# Nanobody variants against a HigA-family antidote protein

The target is a bacterial addiction module antidote protein of the HigA family.

Target sequence: MPIHPGETLHEDFMAPLGLSANQLAQMLEVPQNRVSEIVRGRRSVSADTALRLERAFGVSAQFWLNLQQQYDLILARRHAKGLKRIKPIAA

Starting nanobody, numbered sequentially: QVQLVESGGALVQPGGSLRLSCAASGFTSSINSMRWYRQAPGKEREWVAGIFLKYNDKSYEDSVKGRFTISRDDARNTVYLQMNSLKPEDTAVYYCAAGNTFVLTSEKGVDYWGQGTQVTVSS

The two are predicted to dock like this:
Amino acid sequence: MPIHPGETLHEDFMAPLGLSANQLAQMLEVPQNRVSEIVRGRRSVSADTALRLERAFGVSAQFWLNLQQQYDLILARRHAKGLKRIKPIAA
Amino acid sequence: QVQLVESGGALVQPGGSLRLSCAASGFTSSINSMRWYRQAPGKEREWVAGIFLKYNDKSYEDSVKGRFTISRDDARNTVYLQMNSLKPEDTAVYYCAAGNTFVLTSEKGVDYWGQGTQVTVSS
């Protein structure tokens, strides 16, 4: 299984600073469940969340969006059906 | 313990370029971020750029974005700041800083400071 960005957020950013999901949500000025659902892998990191994380930690918003895109793409490849039916566009 | 030694500060003309180095020594395995700060005369020290080493994620203060580039040489435990298109307002003492937390933009989370290196941009 690919690593969800929420695992990265929890293990590398929150846990070393002793931040709970509720504390971080308060600092980011987002609803309490947004951070907890991201940490549990049930919610994607949106552009809005990525910008707020950039403000809080200094890690670029693009970093978070790249992690999310990588996760989404790996899952999509594993569960994709019908990709081979799509023919390349002729020049 | 970690020691940080900056070098490369010099006098340059506006529009010039300069590369600063920050060599880290000691127990560097606990360092997770490296940062550059600067302090102009009579001003508070301000963040310039930083790198999260684990992710190679780089961030820049807006006024230097596009002109400065942070990079690393893991073999030498060294971080660089390439400064291009230098302006008189870039004149400052530049400090290297390191920490074991992933907070770049504030001095909170800095565990080690270098001695500073003077950069002067003068016409």

All structures and binding effects described here are computed predictions, not measurements.

## The CDR3 and CDR2 contacts

Mutant T101N/F102P, altered in CDR3, shows enhanced predicted binding and becomes the current lead. The starting nanobody cannot be placed reliably on the target, whereas P102 now rests against target F13, P16 and L17, and N101 grazes L17. Covering this nonpolar helical patch may help, though neither mutation is tested alone.

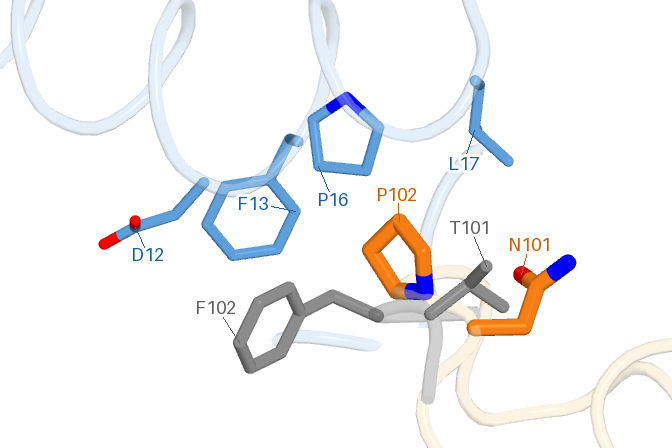
T101N/F102P beside target D12, F13, P16 and L17, with old side chains gray, new ones orange and target residues blue. Only one of the repeated predictions is pictured each time, with dashes for its possible hydrogen bonds; some don't hold up in repeat predictions, and the text doesn't count them.

The binder next receives D57Y/L104M, and the predicted outcome is an improvement, so both mutations are kept. In CDR2, Y57 retains the aspartate's packing on target V59 and F63 and its hydrogen bond to the S60 backbone, while packing replaces a second bond to S60. Binder Y55 leaves target F13 and bonds to T8. These shifts apparently outweigh the losses: M104 lacks the leucine's contacts with target F57 and G58, and binder S59 no longer bonds to G58.

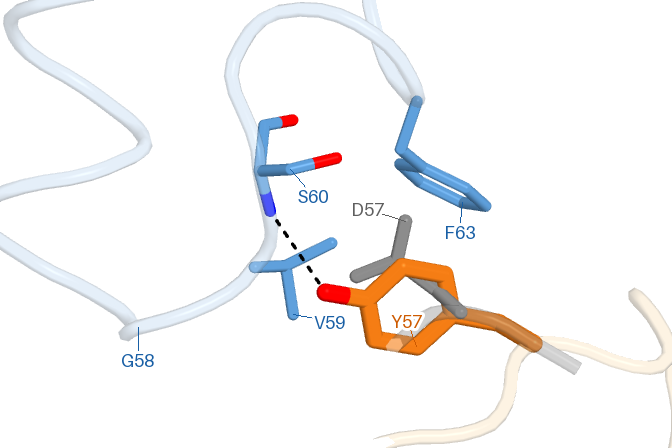
D57Y with target G58, V59, S60 and F63.

When F52M/Y57H is modeled, the complex is destabilized. M52 reaches beyond target F13 to V59 and F63, and binder M104 engages target F57 and G58. However, H57 gives up packing on target V59 and S60 and the bond to the S60 backbone, and binder Y55 loses its bond to target T8. Histidine still bonds to S60 but may cover this surface less well than tyrosine.

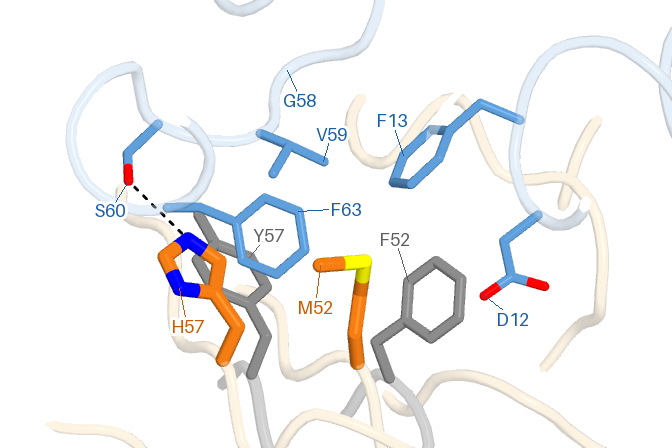
F52M/Y57H with target F13, V59, S60 and F63.

Mutant F52L/P102G has enhanced predicted binding and becomes the current lead. Residue 52 moves from target F13 to V59 and F63. G102 trades the proline's packing on target F13 and L17 for a hydrogen bond between its own backbone and that of target D12, which glycine's flexibility plausibly allows. Binder N101 also settles against target P16 and L17, and binder Y57 adds a bond to target S60.

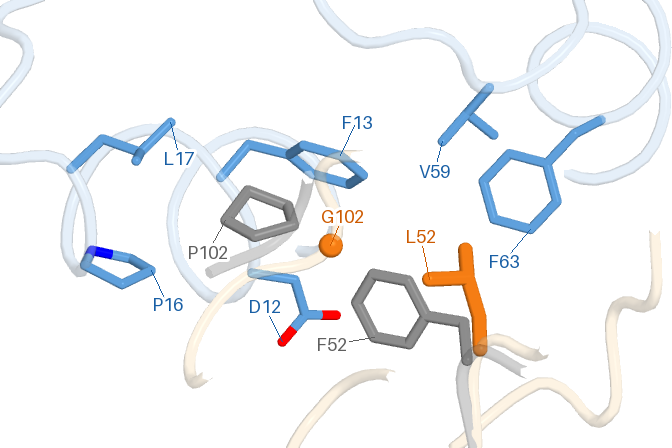
F52L/P102G with target D12, F13, P16, L17, V59 and F63.

## CDR1 and CDR2 around target D12 and F63

A change is made in CDR1, N32H, with essentially no change in predicted binding, and it is not retained. Asparagine only brushes target D12, while histidine packs against it and forms a hydrogen bond. The contacts do not explain why this brings no benefit.

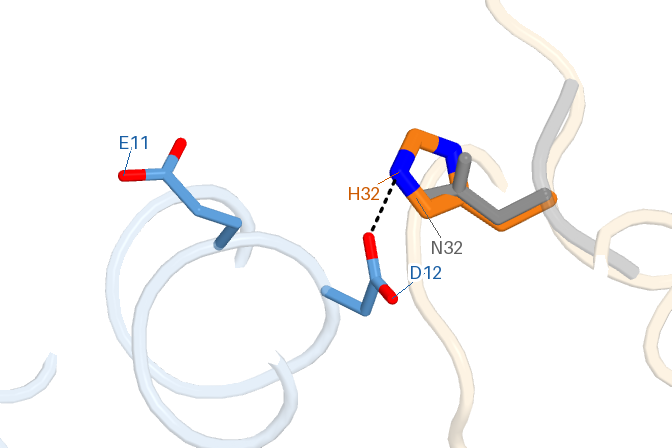
N32H with target E11 and D12.

When Y55F/Y57G is modeled, the complex is strongly destabilized and has no reliable arrangement. In the current lead, Y55 hydrogen-bonds to target T8 and D12 and lies against T8, F63 and L67. Phenylalanine lacks the hydroxyl for such bonds, and glycine removes the ring that covers target V59 and F63. Either loss could be responsible.

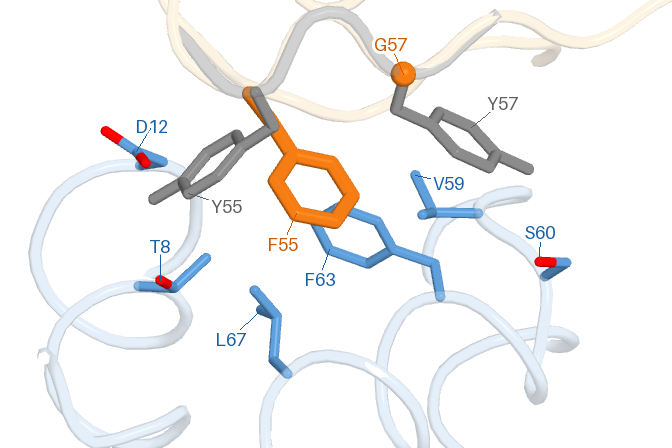
Y55F/Y57G overlaid on the current lead's pose, with target T8, D12, V59, S60, F63 and L67.

Mutant L52Y/K54H shows greatly diminished predicted binding, and its placement is uncertain. Tyrosine may be too bulky where L52 meets target V59 and F63. Histidine, being mostly neutral, is also a poor substitute in the salt bridge between binder K54 and target D12.

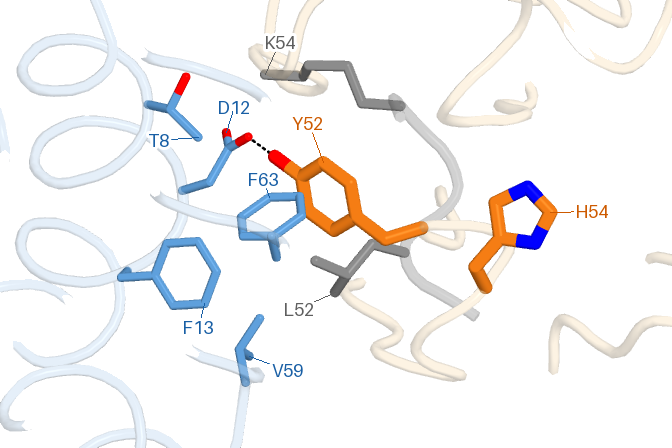
L52Y/K54H with target T8, D12, F13, V59 and F63.

The binder receives N32K, and the predicted outcome is an improvement, making this design the current lead. The asparagine's glancing contact with target D12 becomes packing and a salt bridge. Since histidine reaches the same residue without benefit, the gain probably comes from a positive charge on a long, flexible side chain.

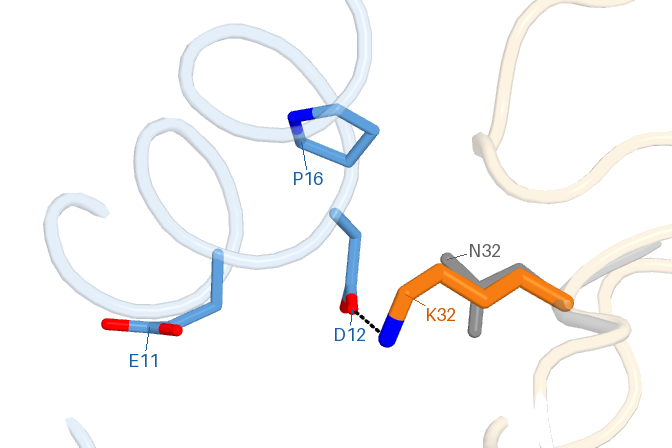
N32K with target E11, D12 and P16.

When Y55L/M104T is modeled, the complex is markedly destabilized. L55 still touches target F63 and L67 but loses the tyrosine's contacts with T8 and D12. In the current lead, M104 pairs its backbone with that of target F57 and lies against G58 and V59, all of which the shorter threonine only skims. Both sites thus lose hydrogen bonds and packing, and both may contribute.

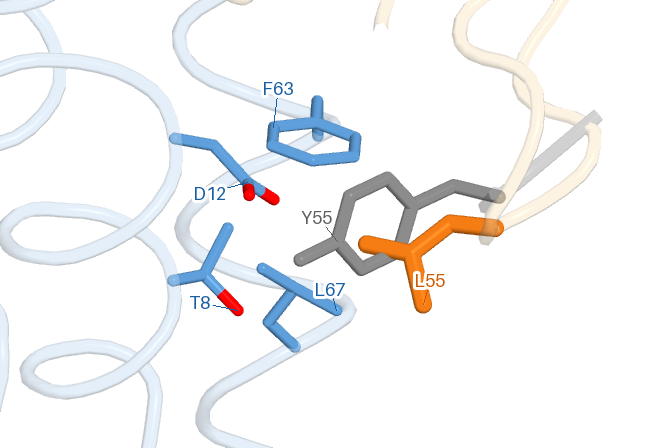
Y55L with target T8, D12, F63 and L67.

## CDR3 and CDR2 across the target's helices and loop

Mutant G102P has sharply diminished predicted binding. Proline regains packing on target F13 and L17, but it has no amide hydrogen to donate, and the backbone bond to target D12 disappears. Binder K54 also replaces K32 as the salt-bridge partner of D12. This single mutation suggests that the backbone fit of glycine is worth more than the added nonpolar contact.

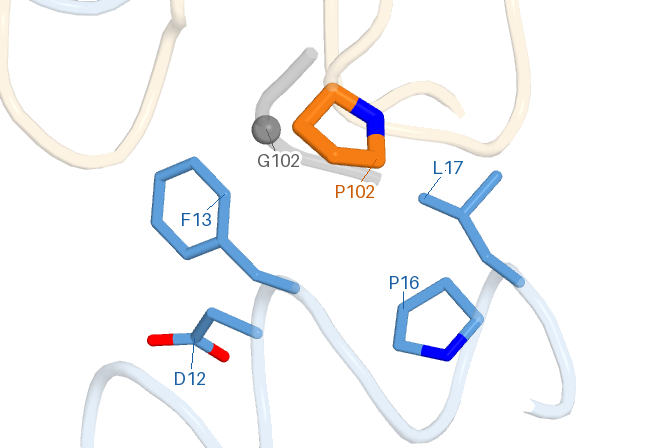
G102P with target D12, F13, P16 and L17.

The change L52F/M104L brings a predicted decline. F52 keeps target F63 but exchanges V59 for D12 and F13, while L104 keeps the backbone bond to target F57 but loses G58. Among other shifts, binder Y55 loses its bond to target D12 as binder K54 gains a salt bridge there. The larger ring may disturb its CDR2 neighbors, although its effect is not isolated.

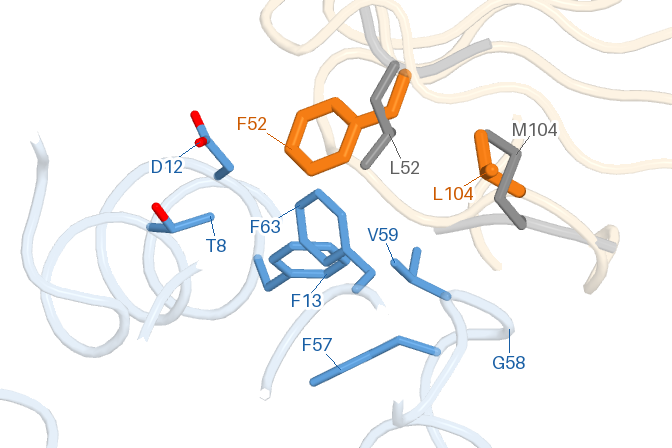
L52F/M104L with target D12, F13, F57, G58, V59 and F63.

When N101T/G102P is modeled, the complex is strongly destabilized. T101 keeps target L17 but loses P16, and both the backbone bond and the binder K32 salt bridge to target D12 vanish again. Because G102P alone is very costly, the threonine's share is unclear.

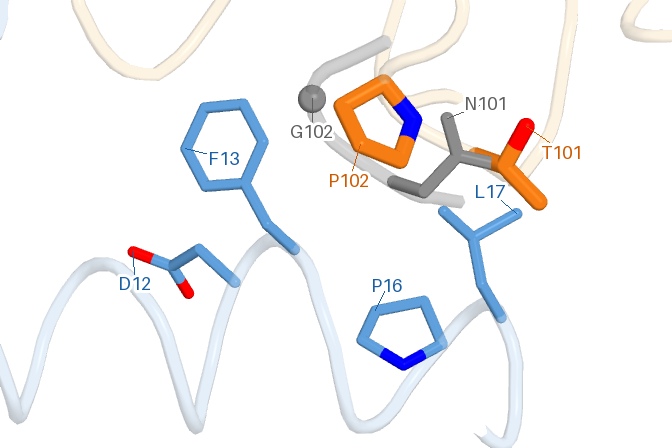
N101T/G102P with target D12, F13, P16 and L17.

Mutant K32Q/Y55Q shows greatly diminished predicted binding and cannot be positioned with confidence. Glutamine can form hydrogen bonds, but it supplies neither the charge that K32 presents to target D12 nor the ring that Y55 lays against target T8, F63 and L67. Polarity alone appears insufficient for this pair of positions.

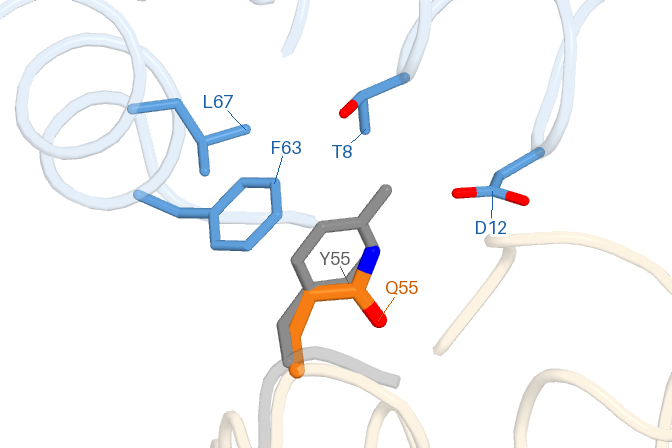
Y55Q overlaid on the current lead's pose, with target T8, D12, F63 and L67.

The binder receives N100W/V103E, and the predicted outcome is a decline. Tryptophan, like asparagine, only grazes target P16, so its bulk adds little contact. Residue 103 shifts from target L17 to F57, and binder M104 loses target V59. Placing a negative charge against a nonpolar ring may be part of the cost.

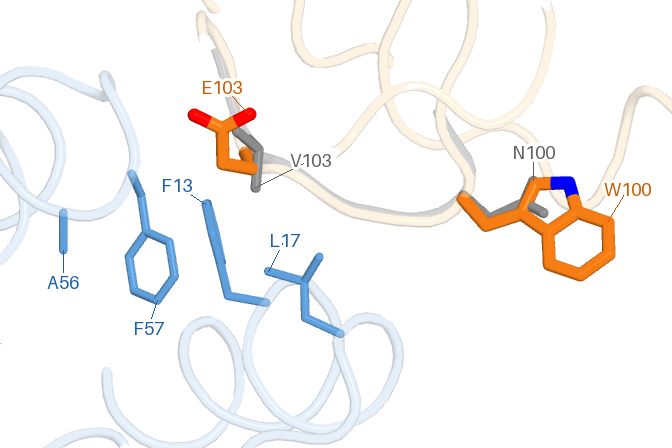
N100W/V103E with target F13, L17, A56 and F57.

When G102H is modeled, the complex is severely destabilized. Histidine lies against target D12 and F13 and bonds to the D12 backbone, but the backbone-to-backbone bond is lost. As with proline, binder K54 takes over target D12 from binder K32. Two very different replacements giving the same pattern suggest that a side chain here disrupts how the binder sits on the helix.

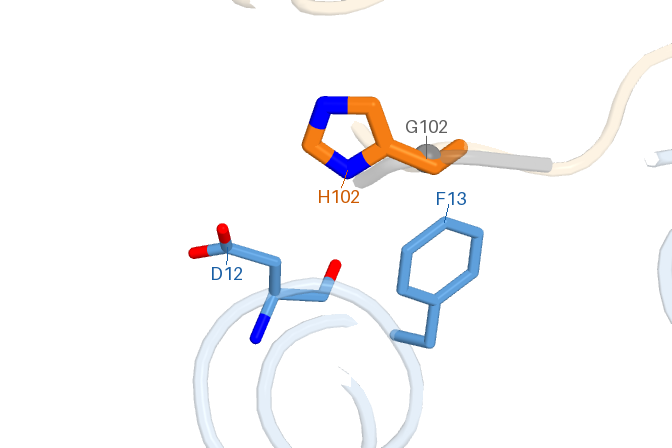
G102H with target D12 and F13.

Mutant Y57V/N101Y has much weaker predicted binding and no dependable placement. Valine lacks the reach and hydroxyl that Y57 brings to target V59, S60 and F63, while a tyrosine at binder position 101 may crowd target P16 and L17. The two effects cannot be separated.

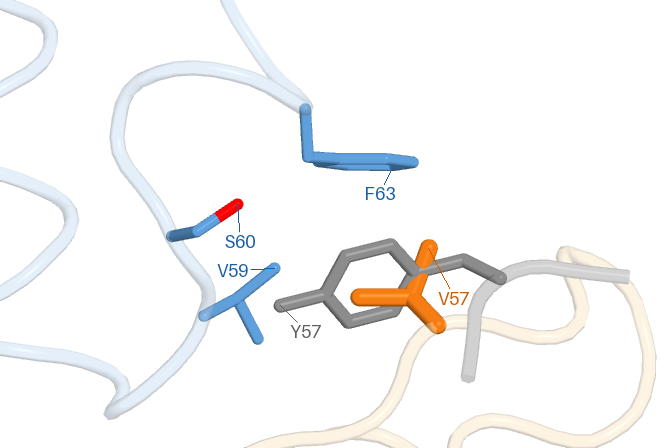
Y57V with target V59, S60 and F63.

The change V103Q leaves predicted binding about the same, and valine is retained. Glutamine leaves target L17 to lie against F57 and bond to the A56 backbone. This may be offset by binder Y57 losing one bond to target S60 and binder M104 losing target V59.

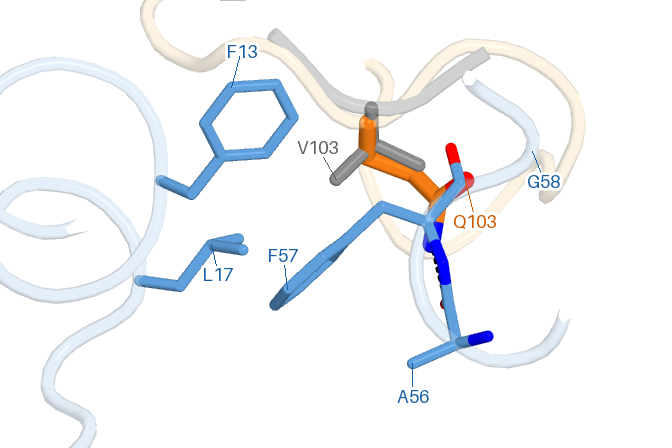
V103Q with target F13, L17, A56, F57 and G58.

## The whole interface

The best design of the series carries N32K/F52L/D57Y/T101N/F102G/L104M. It has a confidently modeled interface and is predicted to bind far better than the start.

Final sequence: QVQLVESGGALVQPGGSLRLSCAASGFTSSIKSMRWYRQAPGKEREWVAGILLKYNYKSYEDSVKGRFTISRDDARNTVYLQMNSLKPEDTAVYYCAAGNNGVMTSEKGVDYWGQGTQVTVSS

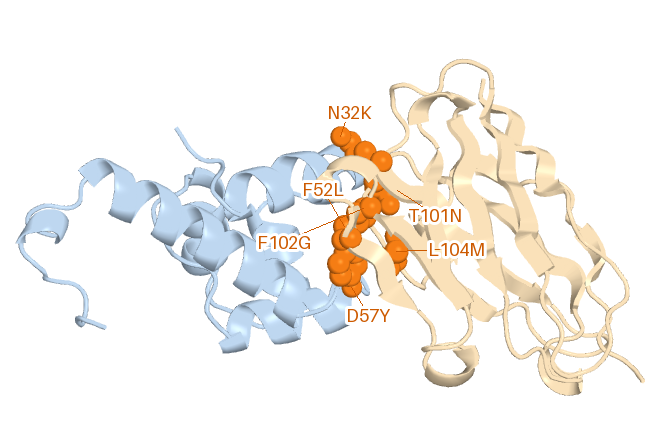
The final complex, with the target pale blue, the binder pale orange and side chains that differ from the start as orange spheres.

The predictions favor a binder that engages target D12 from all three CDRs: a salt bridge from K32, a hydrogen bond from Y55 and a backbone bond from G102. Single mutations support the lysine and glycine most directly.

The other preferences rest mainly on paired mutations. In CDR2, the models favor tyrosines at 55 and 57, which cover target F63 while bonding to T8 and S60, and leucine at 52 against target V59 and F63. In CDR3, N101 meets target P16 and L17, M104 runs along target F57 to V59, and position 103 accepts valine or glutamine.

The predictions disfavor proline or histidine at binder position 102, along with designs that replace either tyrosine, put an aromatic ring at 52, or combine W100 with E103. Added packing does not appear to repay losing the polar contacts around target D12 and S60.